Mutating a minibinder against a bacterial DUF1934 domain-containing protein

The starting design is a 63-residue minibinder that lays a strand and two helices against its target, a DUF1934 domain-containing protein from bacteria. All structures and binding effects here are computed estimates that experiments have yet to confirm.

Target sequence: MTPRRAVVELELISRIDQDGDCTETRTFARGELTRLRDSVTLAYREPDGDSRTQIRLSENGQALIHRTGEFSGRIPVCPGEWAEFLYHTPYGDLELACEGLELLLEEENTAGQLVLRYRIGTPDGDIISENHITIIYKESAN

Starting binder sequence: EEIKLEIEIGGIKLNAYTPEENPEKFLEIFEKLEKKSKKKSKSFFKIFFRFLFGDDKGFFSSR

Folding the sequences together gives this model.
């Protein structure tokens, strides 16, 4: 099967809850959707212009959030499991961990919706935040 | 080559790896961030960790 790529318009709704202090942001971006036999990848440039985000959802029900830029990391989102990762900053790396809570992808023709819910914490079991990301996308016309 | 540090932010202990440069420089950065949020320790976490996973523009774009 040949990889399929499409330019997409994205609406990103991010809700971050840190110890009861909840923040919600809404962002619009232009990105790329790549479909392979066993995965779907959504890639877009963050509003700051230099950071890029890729979200790969595999058919096994796991996701990987790969952010590049000044602050970067590869965040494994595994439902029901804590997985460790390094978060890279200009000043050093931080040991963090992610627990996947919910991963959903609904697709219909040229549009779709991706929902990611996960917790960020430490390897020692402390919880830092609970994140709820909704991405609504629609493929652009040729 | 890198130096492992245990740091504490808002009562949460984290392991950090910093270059062989002065580790006090790394800690100074977190102290500056804490000063920016001096009103509440929870505000420090909100500012610092918000840019990890969402909107990081306002935190480091103050010139």
């Amino acid at each position: 099967m040949t990889p399929r790529r499409a330019v997409v318009e994205l609406e990103l709704i991010s809700r971050i809850d840190q110890d009861g202090d909840c923040t919600e942001t809404r962002t619009f971006a232009r990105g790329e959707l790549t479909r392979l036999r066993d995965s779907v990848t959504l890639a877009y440039r963050e509003p700051d212009g230099d950071s890029r985000t890729q979200i790969r959802l595999s058919e096994n029900g796991q996701a990987l959030i790969h952010r590049t830029g000044e602050f970067s990391g590869r965040i494994p989102v595994c439902p029901g499991e804590w997985a460790e990762f390094l978060y890279h900053t200009p000043y050093g790396d931080l040991e963090l961990a992610c627990e996947g809570l919910e991963l959903l992808l609904e697709e219909e023709n040229t549009a779709g919706q991706l929902v990611l819910r996960y917790r960020i914490g430490t390897p020692d079991g402390d919880i830092i935040s609970e994140n709820h990301i909704t991405i609504i996308y629609k493929e652009s016309a040729n | 080559e890198e130096i492992k540090l245990e740091i504490e932010i808002g009562g949460i202990k984290l392991n950090a790896y910093t270059p062989e440069e002065n580790p006090e420089k790394f800690l100074e950065i977190f102290e500056k961030l804490e000063k920016k949020s001096k009103k509440k320790s929870k505000s420090f976490f909100k500012i610092f960790f918000r840019f990890l996973f969402g909107d990081d523009k306002g935190f480091f774009s103050s010139r």

The binder's second strand pairs with a target strand, its N15 and Y17 forming backbone hydrogen bonds with target E95 and D93. Its first helix rests on target Y91, G92 and L94, while its second runs across the sheet from target Q18 to F71 and Y87. Each mutant is made from, and compared with, the best design so far, called the baseline.

The first mutant combines K13→L, L52→V and F53→I. On the second strand, K13 grazes target T122 and D126; in the second helix, L52 lies against target Y87 and F53 against target I75, F85 and I120. Predicted binding goes down, and the starting design remains the baseline. No reliable pose emerges. Valine and isoleucine are smaller than the residues they replace and less suited to a helix, which may contribute.

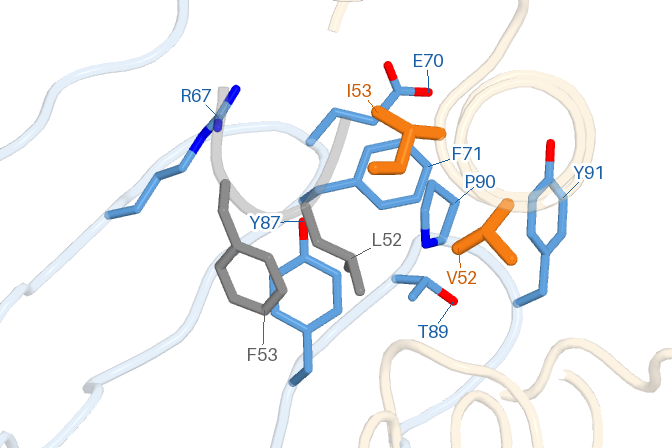
F53→I and L52→V are laid onto the earlier pose near target F71, Y87 and Y91, with old side chains gray, new ones orange and target residues blue. Here and below, any dashes link polar atoms that lie close in one sampled model; the text counts only contacts that most of the models share.

Next come F45→S and K46→Q in the second helix. Both original residues hydrogen-bond to target Q18 through their backbones, and K46 also reaches target D21 and T23. With these mutations, the association should strengthen, and the mutant becomes the baseline. The pose shifts, leaving S45 without a steady partner and Q46 only brushing target Q18, D19 and D21. The contacts do not explain the gain, though serine may suit these polar surroundings better than an aromatic ring.

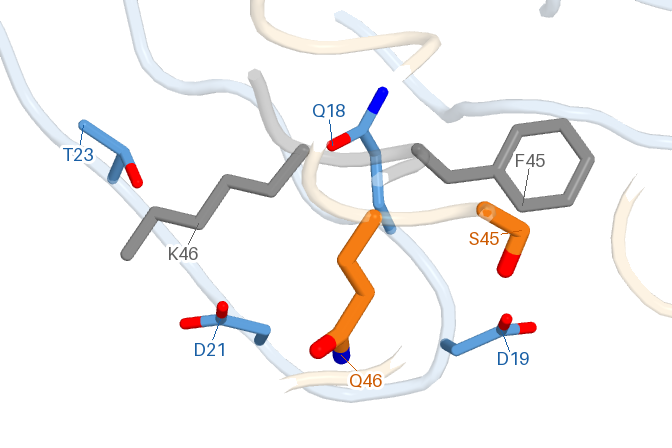
K46→Q and F45→S are shown with target Q18, D19, D21 and T23.

F49→Y alters a second-helix residue that rests on target I128. Once it is adopted, the binder is predicted to bind much more tightly, so it joins the baseline. In a shifted pose, Y49 lies against target I16, Q18, I128 and S129 and hydrogen-bonds to N131, while binder K13 engages target D124 and D126. The mutation adds only a hydroxyl, which probably fixes the ring in a site that is partly nonpolar and partly polar.

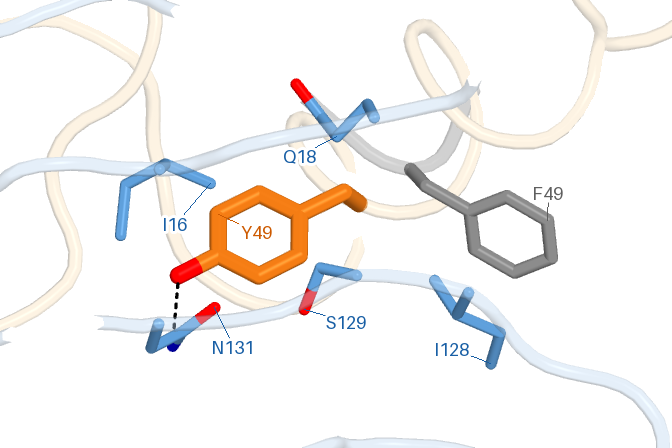
F49→Y is shown among target I16, Q18, I128, S129 and N131.

The following mutant carries F30→L, Q46→I and F48→A. F30, in the first helix, skims target L94. In the second helix, F48 covers target L94 and I128, and Q46 now hydrogen-bonds to target D21. Computed binding falls steeply, and the mutant is discarded. It has no dependable pose. Removing two rings near target L94 may hollow out the interface, and isoleucine cannot supply glutamine's hydrogen bond, but these effects cannot be separated.

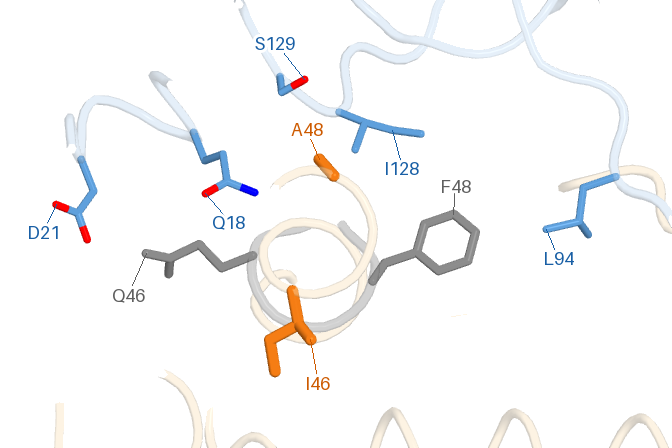
Q46→I and F48→A are laid onto the earlier pose beside target Q18, D21, L94 and I128.

F59→L and F60→H change the binder's tail. F59 nestles among target residues including L12, I55, I65, I133 and I135, and F60 meets target I65, R67 and I75. When both are applied, the strength of the interaction should persist roughly unchanged, and the baseline stands. Neither replacement holds a steady contact, although binder Y49 and K57 gain packing against target N131 and F71, respectively. The tail may contribute less than its snug fit suggests.

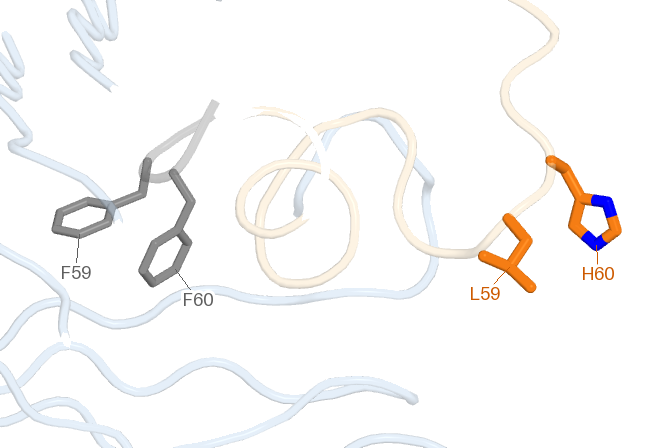
F59→L and F60→H are shown with the old binder laid onto the new pose and no target residue close enough to draw.

K13→S and A16→K both fall on the second strand. K13 lies against target D124 and makes a backbone hydrogen bond to D126, while A16 lightly meets target D93 and L94. This variant is expected to bind far more loosely and is dropped. Its position on the target is uncertain. Serine gives up a positive charge near two aspartates, and lysine may be too bulky for position 16; either could disturb the strand pairing.

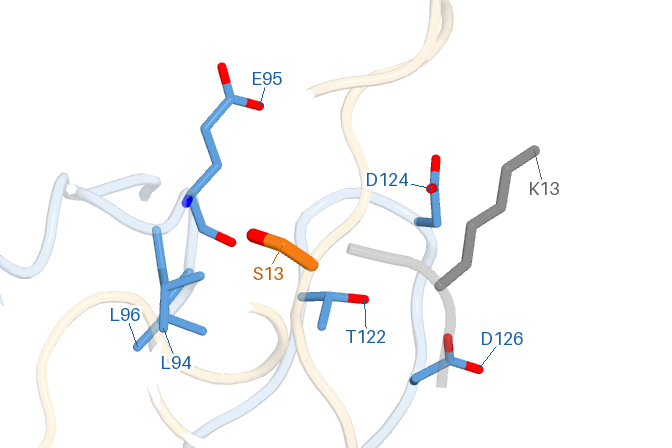
K13→S is laid onto the earlier pose near target T122, D124 and D126.

Another mutant joins I12→S, Q46→T and F51→L. I12, on the second strand, touches target D126; in the second helix, Q46 contacts target Q18 and D21, and F51 meets target F71 and Y91. Predicted binding drops sharply, leaving the baseline as it is. No trustworthy pose is found. Leucine may fill the space by the two target rings poorly, and threonine may fall short of target D21, but no single cause is established.

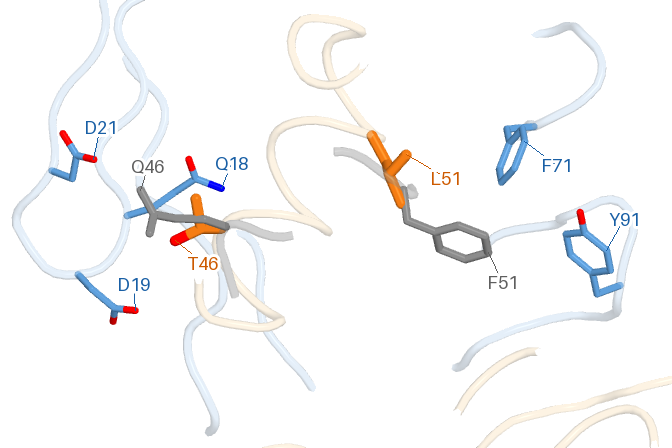
Q46→T and F51→L are laid onto the earlier pose near target Q18, D21, F71 and Y91.

Y49→M and R63→L replace the tyrosine bonded to target N131 and the terminal arginine resting on target T25. With them, the hold on the target should weaken, so neither is kept. The pose moves and L63 has no lasting contact. M49 still packs against target Q18, I128 and S129 and adds I120, but loses I16 and the bond to N131. Given the earlier gain from F49→Y, the missing hydroxyl is a likely contributor.

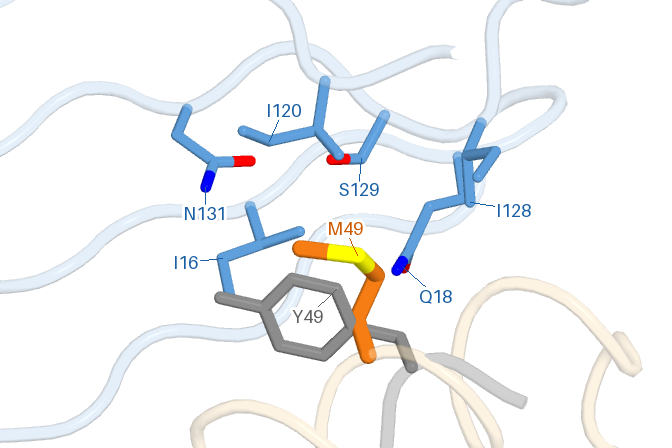
Y49→M is shown with target I16, Q18, I120, I128, S129 and N131.

S43→T modifies the loop just before the second helix, where the serine hydrogen-bonds to target D19. The variant is predicted to bind about as before and does not displace the baseline. T43 makes the same contacts, presumably because it retains the hydroxyl and its extra methyl group matters little.

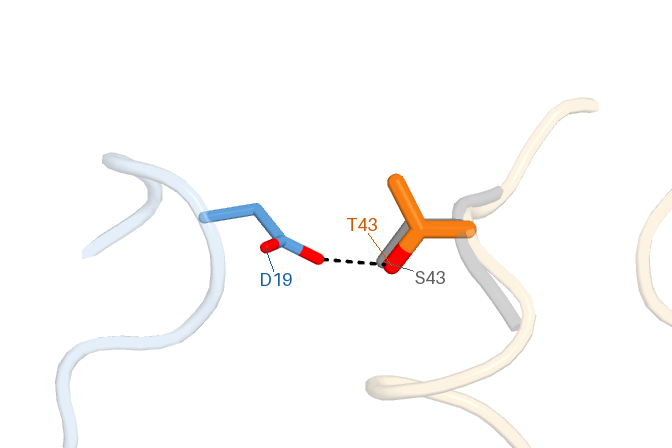
S43→T is shown beside target D19.

S43→T then returns with K13→R and I29→V. S43 contacts target D19, K13 sits by target D124 and D126, and I29, in the first helix, leans on target Y91. Computed binding goes up, and all three mutations enter the baseline. T43 and V29 keep their predecessors' partners, whereas R13 adds a salt bridge to target D126 and a hydrogen bond to the backbone of D124. Arginine's broad guanidinium group, able to donate several hydrogen bonds, is the likeliest source of the gain, although I29→V may contribute.

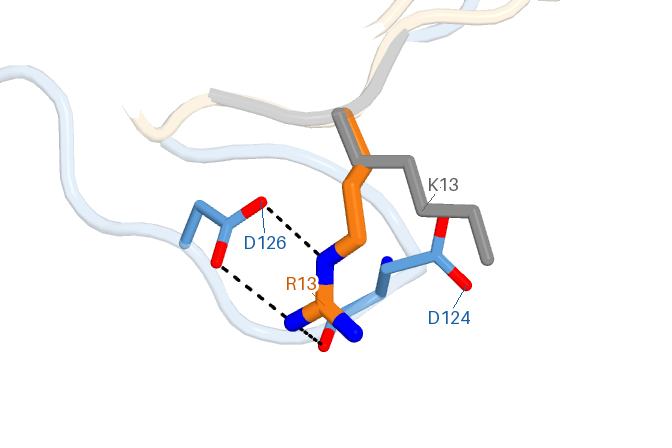
K13→R is shown with target D124 and D126.

N15→R and K57→T alter the strand asparagine that hydrogen-bonds to target E95 and a tail lysine lying against target P47. When they are applied, affinity should remain about level, and the baseline is retained. R15 preserves the backbone pairing and forms salt bridges with target E95 and D124, while T57 only grazes target T27. The new bridges may simply compensate for the lost side-chain hydrogen bond and tail contact.

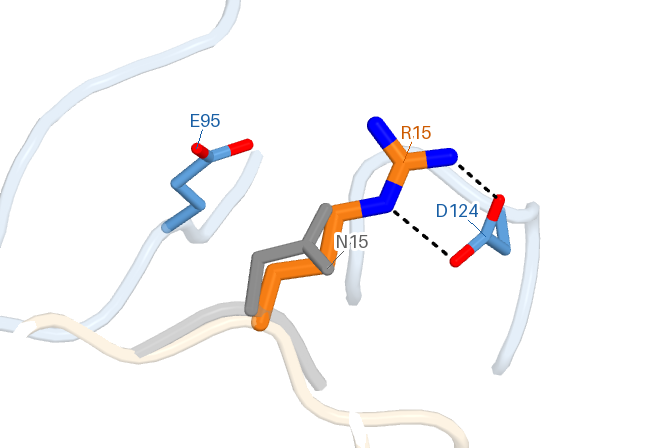
N15→R is shown with target E95 and D124.

L52→H and F53→L revisit the second helix. Both original residues press against target Y87, and F53 also touches target I120 and makes a backbone hydrogen bond to R67. The resulting binder is modelled to bind much more loosely and is set aside. The pose changes, placing H52 on target I16 and L53 on target L12, and binder R13 loses its hydrogen bonds to target D124 and D126. The original hydrophobic pair probably helps keep the helix in place.

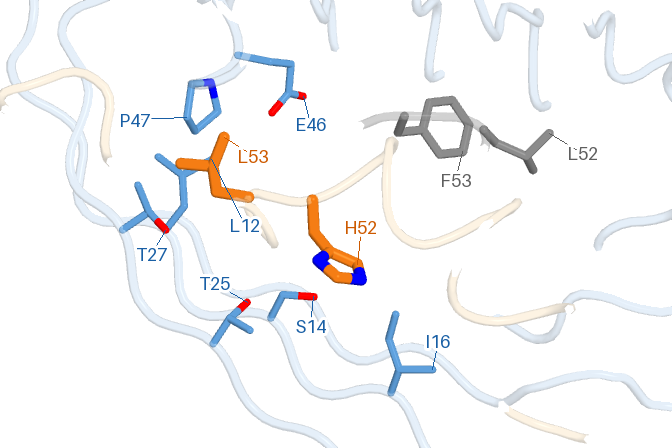
F53→L and L52→H are shown near target L12 and I16, with the old binder laid onto the new pose.

I12→V, N15→R and F53→M are then combined. I12 skims target T122, D126 and I128, N15 pairs with target E95, and F53 lies on target Y87 and I120. Predicted binding declines steeply, and the baseline holds. V12 remains marginal and R15 again bridges to target E95 and D124, but M53 rests on target R67, away from Y87 and I120. Since R15 was tolerated earlier, suspicion falls on the lost ring or the shortened residue 12.

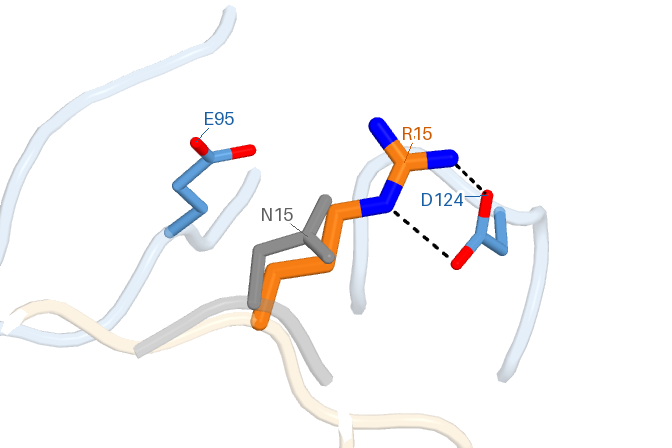
N15→R is shown in this triple mutant beside target E95 and D124.

A related mutant couples I12→V and F53→M with Y17→R. On the paired strand, Y17 covers target L86 and hydrogen-bonds to E95. With this set, binding should weaken greatly, so it is not carried forward. R17 keeps the backbone pairing and forms a salt bridge with target E95, and V12 meets target D126 and I128. However, the pose shifts, M53 again misses target Y87 and I120, and binder R13 loses its salt bridge. The new charge pair apparently cannot offset those losses.

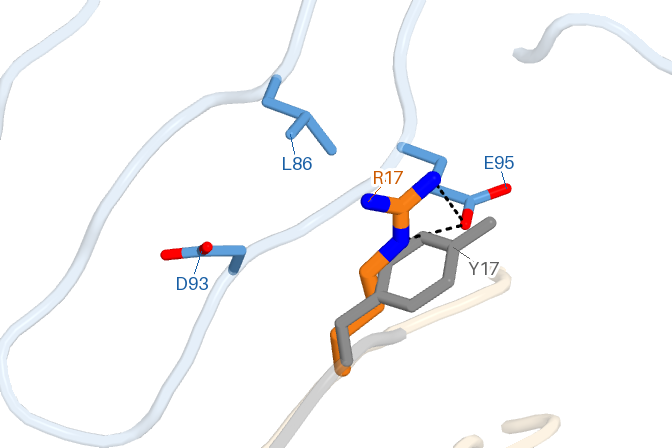
Y17→R is shown with target L86, D93 and E95.

N15→R is also tested alone, replacing the asparagine that contacts target E95 through both backbone and side chain. The binder is expected to bind much as before, and the baseline keeps N15. The salt bridges to target E95 and D124 reappear. They may bring little net benefit because charged groups must shed water to pair.

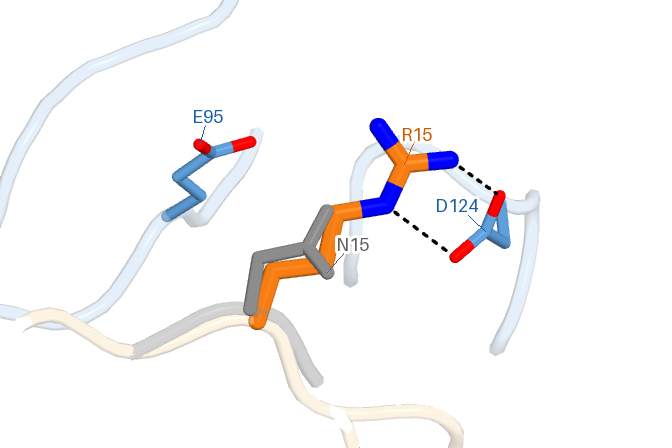
N15→R is shown as a single mutation with target E95 and D124.

Y17→R and F53→M are next joined by F60→L. Y17 contacts target L86, D93 and E95, F53 packs against target Y87 and I120, and F60 touches target I65, R67 and I75. Computed binding goes down, and the mutant is rejected. R17 bridges to target E95, L60 finds no stable partner, and M53 keeps only its backbone bond to target R67. Position 60 tolerated change earlier, so the loss more plausibly comes from position 53 or 17.

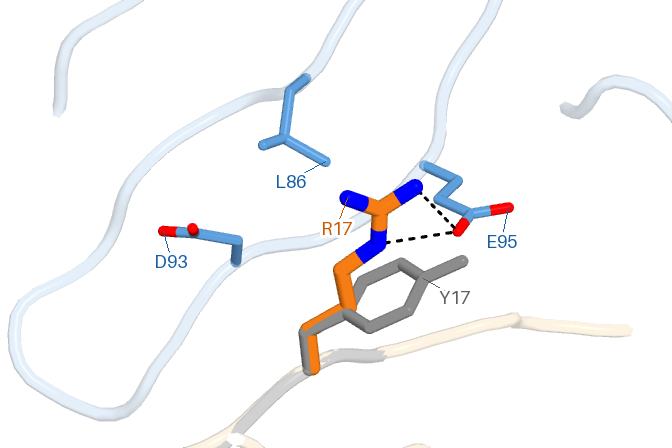
Y17→R is shown in this mutant beside target L86, D93 and E95.

The best design overall carries K13→R, I29→V, S43→T, F45→S, K46→Q and F49→Y. It is predicted to bind far better than the starting design, and its interface is modelled with confidence.

Final binder sequence: EEIKLEIEIGGIRLNAYTPEENPEKFLEVFEKLEKKSKKKSKTFSQIFYRFLFGDDKGFFSSR

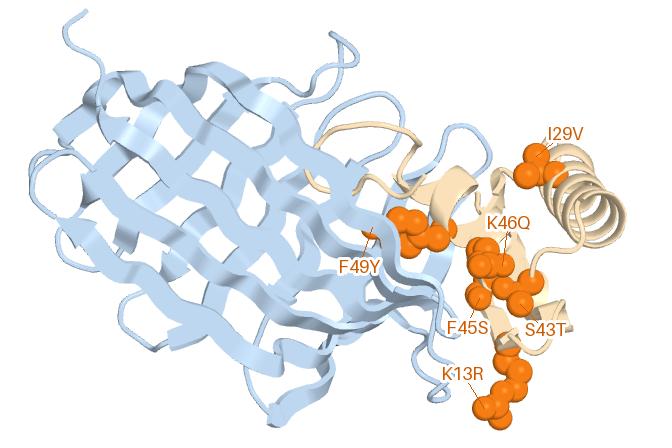
The final complex is shown with the target pale blue, the binder pale orange and the side chains that differ from the start as orange spheres.

The predictions favor a binder that pairs a strand with target D93 and E95 and sets an aromatic-rich helix across the sheet. The clearest preference is for tyrosine at binder position 49, covering target I16 and I128 while hydrogen-bonding to N131. Arginine at position 13 appears to suit target D124 and D126, and neutral polar side chains at 43, 45 and 46 suit target Q18, D19 and D21.

Large hydrophobic residues seem worth keeping at binder positions 48, 51, 52 and 53, against target L94, I128, F71, Y91, Y87 and I120. Every mutant replacing F53 is predicted to bind more weakly, although none changes it alone. Shrinking binder I12 or F30, enlarging A16 and replacing Y17 also warrant caution, again on the evidence of combined mutations. Extra salt bridges to target E95 show no computed benefit, and the binder's tail phenylalanines can be replaced at little predicted cost despite their extensive contacts.